User: The target is a DNA-binding helix-turn-helix protein from Phascolarctobacterium.

Target sequence: MMIDYCSIGKRIKLTRIKQGVLQKDLAEKIGISKPHMSNIETAHTKIGLETLVAIANALNTSVDEFLSDTVSNSQVIFNDELKTVLERADMEELKVICKLARVILKKD

Starting minibinder: SDEKELKEIRRTAKEVLKEGIKRNNLELIKFAKELILAVIVLIAESDEDIDDKLIKASSKLLKEIDKAEEKVRKNQ

In silico complex, binder last:
Amino acid sequence: MMIDYCSIGKRIKLTRIKQGVLQKDLAEKIGISKPHMSNIETAHTKIGLETLVAIANALNTSVDEFLSDTVSNSQVIFNDELKTVLERADMEELKVICKLARVILKKD
Amino acid sequence: SDEKELKEIRRTAKEVLKEGIKRNNLELIKFAKELILAVIVLIAESDEDIDDKLIKASSKLLKEIDKAEEKVRKNQ
């Protein structure tokens, strides 16, 4: 099996949170229960194609957004070391970064 | 808790945004964007039941940052 449903569920959750869409509101918009939406996002159930398309439409994006970790495409991101570091930062690293930012910004 | 720490990071991102706008500094605005994107990723990865208000506030801040970035970029 080539489909990584865990990756798809994580990408769905990430995309809706970026848009400020609550899990319950997405579930309501596409006509499924909140528990079913939760099972999709956590990959406790395998999402069907019709539901995947419905989610993409509800979030005004394409199915490709949810498959980006599953499809063998590489995208080269040039000259963005800070973006790469912050994308991988855990909570402790972000806290240190925030403390440094506050110190620097207090200086005029 | 994860939620309290995430709120503090979001608050820092907002402070960085304000300073970026004040200084007309695109790099500070981009830094604020990466901070809030990191918050959003950690919300998505959290095992905690993160408050809906934090989710909405984080998305709103991301939208504010995108608007500020566009405005400052036009002024460069």

Reply: The structures here are models, so every effect on binding is a prediction, not a measurement.

User: How do the binder mutations Glu19→Tyr, Leu37→Asp, Ala38→Met and Ala44→Trp alter recognition of the target?

Reply: Predicted recognition worsens sharply, and the starting design remains the parent. The mutant cannot be placed reliably on the target. Binder Ala44 originally nestles against target Lys13 and Leu14, where tryptophan may not fit, but any of the four mutations could be responsible.

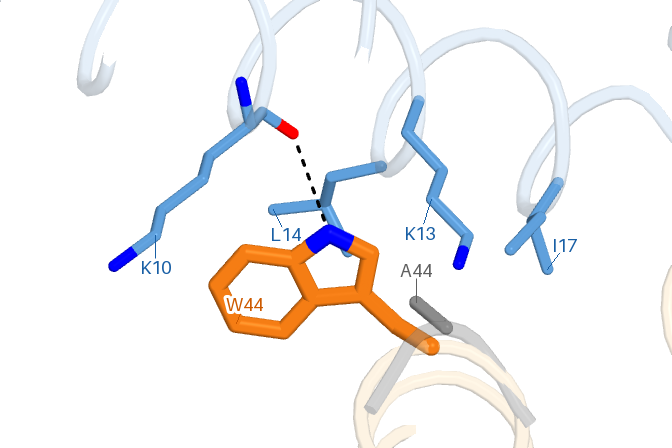
Ala44→Trp near target Lys10, Lys13, Leu14 and Ile17, with the old side chain gray, the new one orange and target residues blue. The close-ups each come from a single predicted structure, whose polar contacts are dashed; the discussion ignores those that don't recur across predictions.

User: Do Ile40→Ala and Ala44→Val sacrifice binding strength?

Reply: No, predicted strength improves, making this the new parent. Binder Ala40 largely gives up isoleucine's contact with target Ile17 and Lys18. Val44 loses a backbone hydrogen bond to target Lys13 but lies against Lys10, Lys13 and Leu14. The pair may distribute nonpolar bulk better along this target helix.

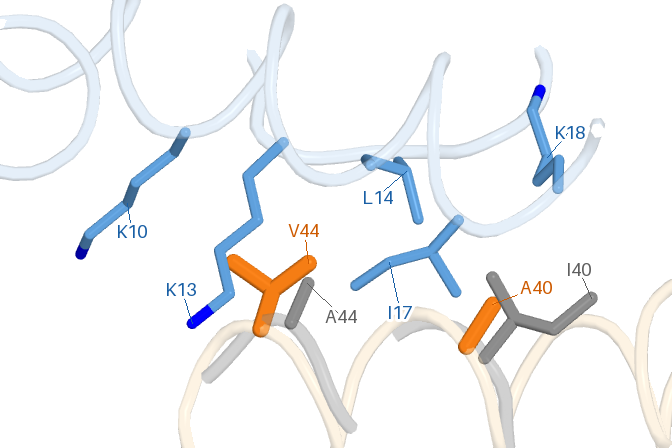
Ala44→Val and Ile40→Ala beside target Lys10, Lys13, Leu14, Ile17 and Lys18.

User: Is Phe31→Tyr with Asp52→Tyr affinity-enhancing, affinity-reducing or neutral?

Reply: Strongly affinity-reducing in the prediction, with no convincing complex, so the parent stays. Binder Phe31 sits among target Leu86, Ile97 and Ala101, a greasy patch that may not welcome a hydroxyl. The larger ring replacing Asp52, next to target Leu22, could also be at fault.

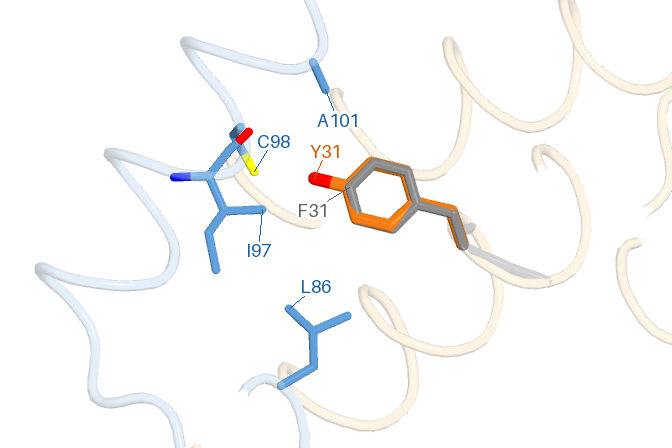
Phe31→Tyr overlaid on the parent's pose, with target Leu86, Ile97, Cys98 and Ala101.

User: How would Glu5→Asp and Glu34→Gly change the interaction?

Reply: They are predicted to strengthen it, and both carry forward. Binder Asp5 keeps the salt bridge to target Lys95, though it lies near the negative Glu92. Gly34 gives up most contact with target Lys83 and Leu86 but removes an acid from beside Glu87, which may relieve repulsion.

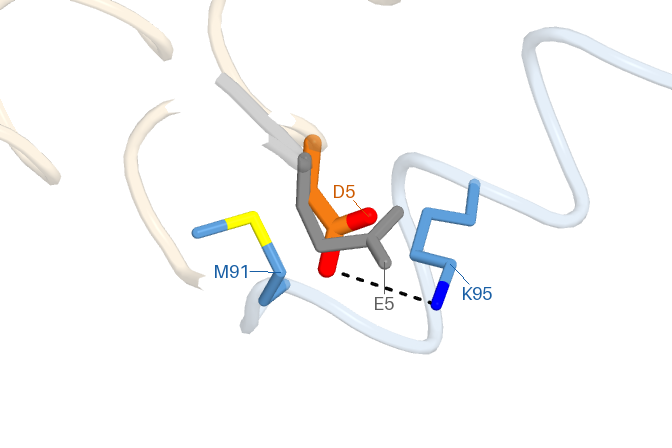
Glu5→Asp beside target Met91 and Lys95.

User: What do Leu6→His, Val44→Tyr and Ser59→Tyr do to recognition?

Reply: Modelled recognition worsens, so the parent stands. Binder His6 still meets target Met91, but the binder shifts and Tyr44 finds no stable contact in place of valine's. Tyr59 rests on target Gln19 and Gly20 without serine's hydrogen bonds to the backbone there. The two rings may be too bulky.

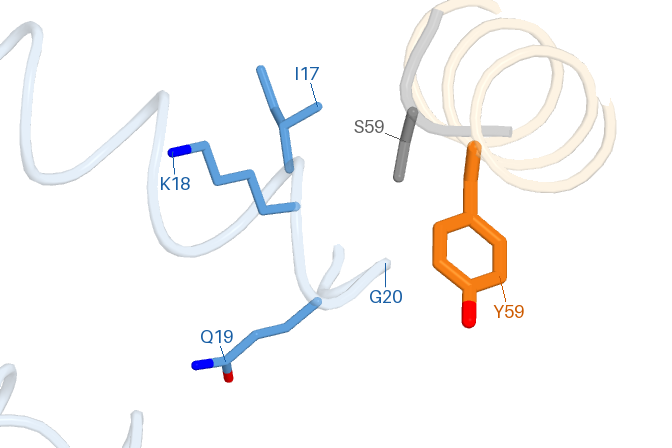
Ser59→Tyr near target Ile17, Lys18, Gln19 and Gly20.

User: Do Glu15→Asp and Ile55→Leu cost binding strength?

Reply: Yes, predicted strength falls steeply, and neither is kept. No dependable binding arrangement emerges. Binder Glu15 only grazes target Arg102 in the parent, whereas Ile55 fits against Ile17, Gly20 and Leu22. Isoleucine's branching may matter, though the two effects cannot be separated.

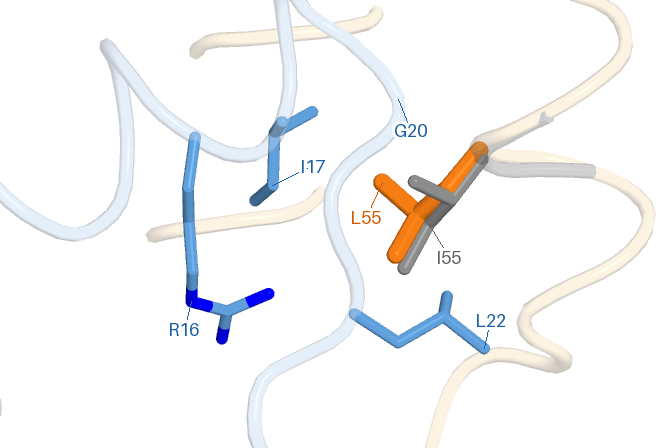
Ile55→Leu overlaid on the parent's pose, with target Arg16, Ile17, Gly20 and Leu22.

User: How would you classify Leu37→Ile with Ala40→Arg?

Reply: As markedly affinity-reducing in the model, which cannot settle on a placement, so the parent is unchanged. Both original binder residues touch the target only lightly. Arginine at 40 would bring a long, positive side chain toward target Leu14, Ile17 and Lys18, plausibly causing crowding and repulsion.

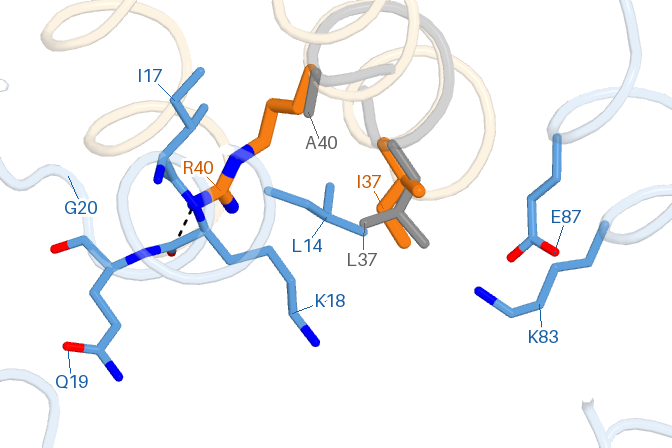
Ala40→Arg and Leu37→Ile with target Leu14, Ile17, Lys18, Lys83 and Glu87.

User: How would Leu35→Val and Ile43→Phe affect the interaction?

Reply: They are expected to weaken it greatly and are dropped. Binder Val35 contacts target Leu86, Phe43 retains the contact with Ile17, and binder Leu42 loses target Leu94. These modest changes do not explain so large a decline.

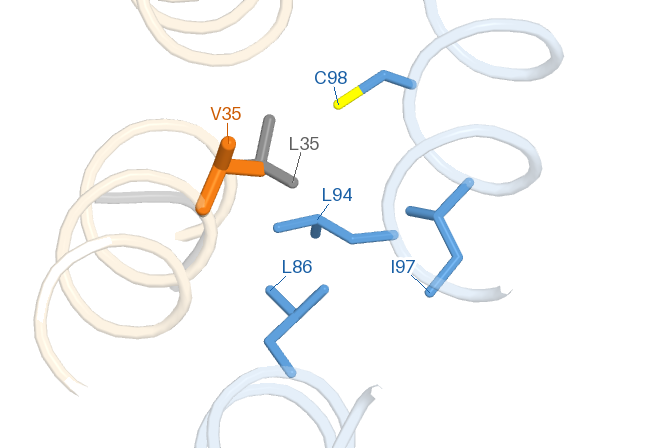
Leu35→Val near target Leu86, Leu94, Ile97 and Cys98.

User: How do Leu6→Phe and Glu19→Ser alter recognition?

Reply: It worsens in the prediction, leaving the parent in place. Binder positions 6 and 19 still meet target Met91 and Leu105, respectively, but binder Asp2 and Leu28 lose their contacts with those same residues. Both nonpolar spots may end up less well covered.

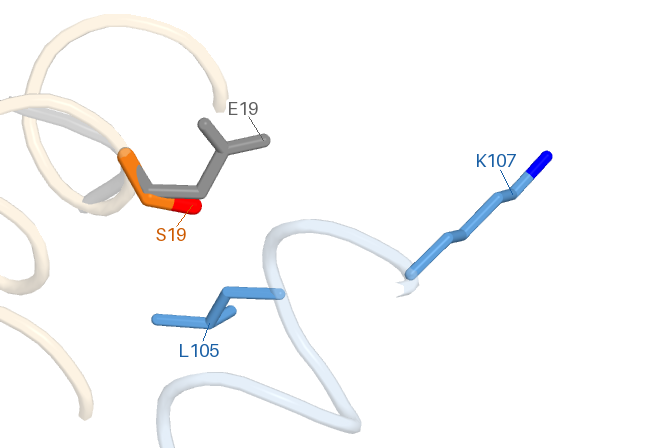
Glu19→Ser beside target Leu105 and Lys107.

User: Is strength sacrificed with Arg11→Asp and Ala38→Arg?

Reply: Yes, computed strength drops, and the parent stays. Binder Asp11 removes a positive charge near target Arg102, and Arg38 hydrogen-bonds to the backbone of target Glu87 and Ala89. Yet binder Leu42 loses target Leu94, suggesting that the arginine disturbs the neighboring fit.

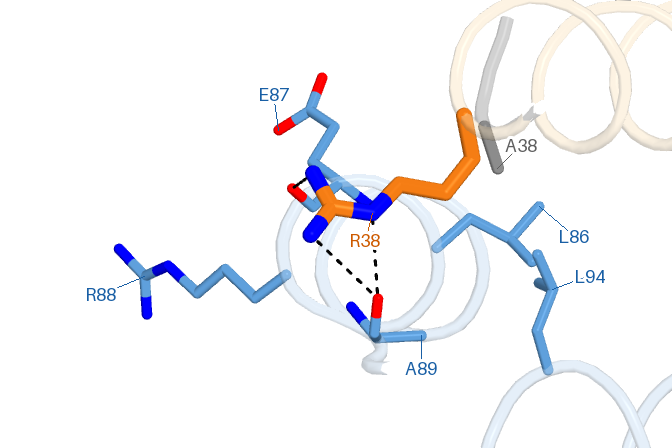
Ala38→Arg with target Leu86, Glu87, Arg88, Ala89 and Leu94.

User: Which affinity class fits Asp2→Leu, Glu8→Asp, Leu42→Gln and Ser59→Gly together?

Reply: Affinity-enhancing, by prediction, and all four enter the parent. Binder Gln42 keeps leucine's contacts with target Met91 and Leu94 and adds a hydrogen bond to the Ala89 backbone, while Leu2 offers Met91 a nonpolar partner. These gains may outweigh losing the salt bridge from position 8 to target Arg102 and the hydrogen bonds from position 59.

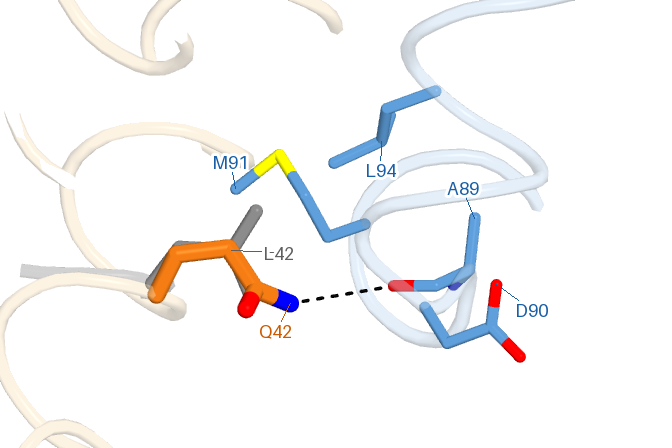
Leu42→Gln beside target Ala89, Asp90, Met91 and Leu94.

User: How would Asp8→Pro, Leu35→Tyr, Val44→Tyr and Ile55→Leu change the interaction?

Reply: They would weaken it severely, according to the model, and none is kept. No credible complex forms. Proline can disrupt the binder's first helix, and the other mutations disturb residues lying against target Leu86, Leu14 and Ile17, so several causes are possible.

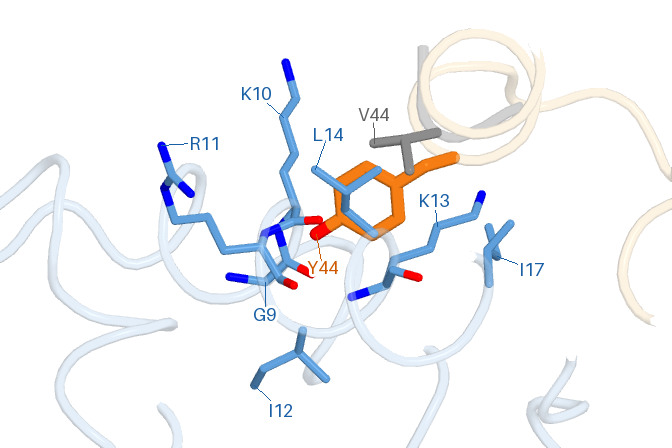
Val44→Tyr overlaid on the parent's pose, with target Lys10, Lys13, Leu14 and Ile17.

User: What happens to recognition with Leu35→Glu, Leu37→Glu, Glu45→Asp and Ser46→Thr?

Reply: Predicted recognition worsens, and the parent holds. Binder position 35 loses target Leu86, perhaps because a charge suits that nonpolar surface poorly, and position 45 loses its salt bridge to target Lys10. Glu37 merely brushes target Lys18, and Thr46 makes no lasting contact. The binder also shifts, separating its Asp5 from target Met91 and Lys95.

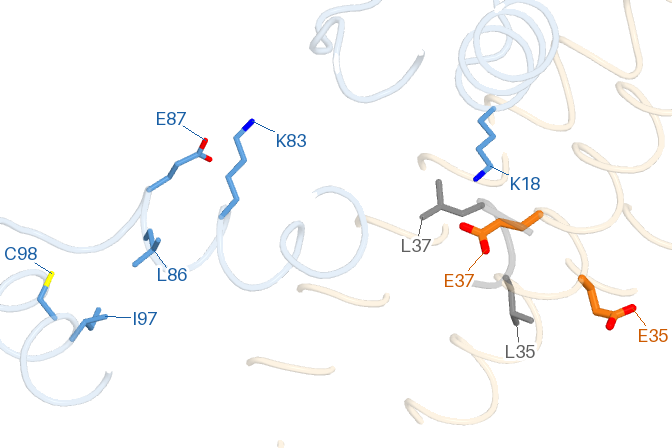
Leu37→Glu and Leu35→Glu with target Lys18, Lys83, Leu86, Glu87 and Ile97.

User: Do Val41→Gln and Leu62→Asn sacrifice strength?

Reply: No, predicted strength is roughly preserved, though the parent is retained. Binder position 41 only skims target Leu14 and Glu87 either way. Asn62 trades nonpolar contact with target Lys18 for a hydrogen bond to its backbone, possibly an even exchange.

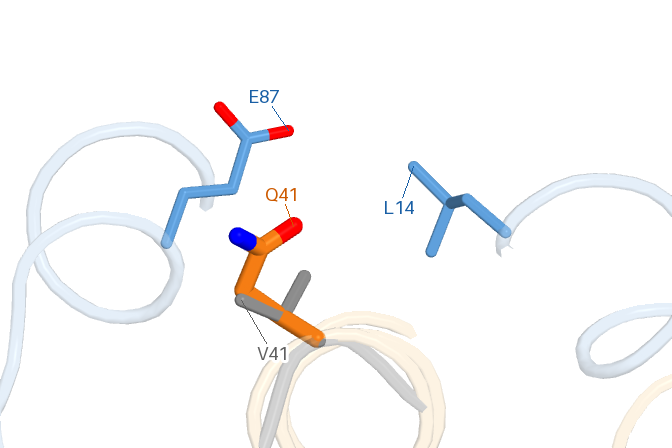
Val41→Gln near target Leu14 and Glu87.

User: Classify the mutant with Ile29→Val, Leu37→Glu and Lys63→Arg.

Reply: It is predicted to be affinity-enhancing and becomes the parent. Binder Glu37 forms a salt bridge with target Lys18 despite the nearby Glu87, Arg63 hydrogen-bonds to the target's Gln19 backbone, and binder Asp8 pairs with target Arg102. Position 29 stays off the interface. Leu37→Glu also appeared in a weaker mutant without that bridge, so its value probably depends on context.

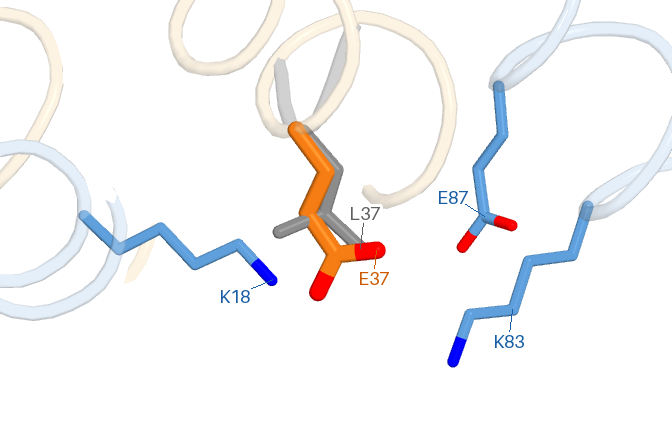
Leu37→Glu with target Lys18, Lys83 and Glu87.

User: How would Asp8→Gln, Glu15→Trp, Ile43→Val and Val44→Tyr change the interaction?

Reply: They are predicted to weaken it substantially, so the parent stays. Binder Trp15 gains contact with target Arg102, Leu105 and Lys106, and Val43 still meets Ile17. However, neutral Gln8 cannot keep the salt bridge to target Arg102, and Tyr44 loses Leu14, which may outweigh the gains.

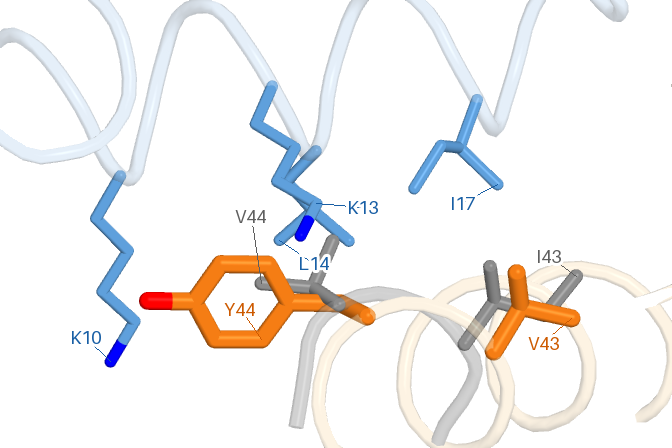
Val44→Tyr and Ile43→Val beside target Lys10, Lys13, Leu14 and Ile17.

User: Which design is best overall, and what does this target want?

Reply: The last parent, completed by Ile29→Val, Leu37→Glu and Lys63→Arg, is predicted to bind far better than the start.

Final sequence: SLEKDLKDIRRTAKEVLKEGIKRNNLELVKFAKGLIEAVAVQIVESDEDIDDKLIKASGKLLREIDKAEEKVRKNQ

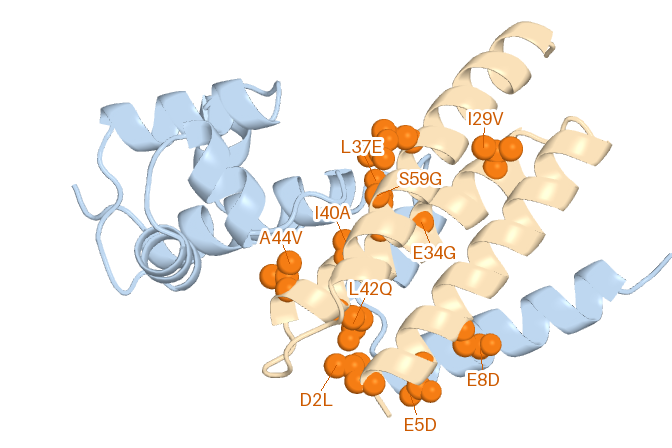
The final complex, with the target pale blue, the binder pale orange and side chains that differ from the start as orange spheres.

The predictions favor close nonpolar fits in two regions. In one, binder Phe31 meets target Leu82, Leu86, Ile97 and Ala101, while binder Leu6, Ile9 and Ala38 cover target Met91 and Leu94, and binder Val16 and Leu28 cover target Leu105. In the other, compact binder Val44 sits against target Lys10, Lys13 and Leu14, with binder Ile43 and Ile55 on target Ile17.

Around these, the models favor acids at binder positions 5, 8 and 37, facing target Lys95, Arg102 and Lys18. They also favor hydrogen-bond donors, such as binder Gln42 and Arg63, that reach the target backbone.

They disfavor aromatic rings at binder position 44, long side chains at 38, arginine at 40, and replacing Phe31, Leu35, Ile43 or Ile55. Since the mutations always come in groups, these preferences are inferences about individual positions.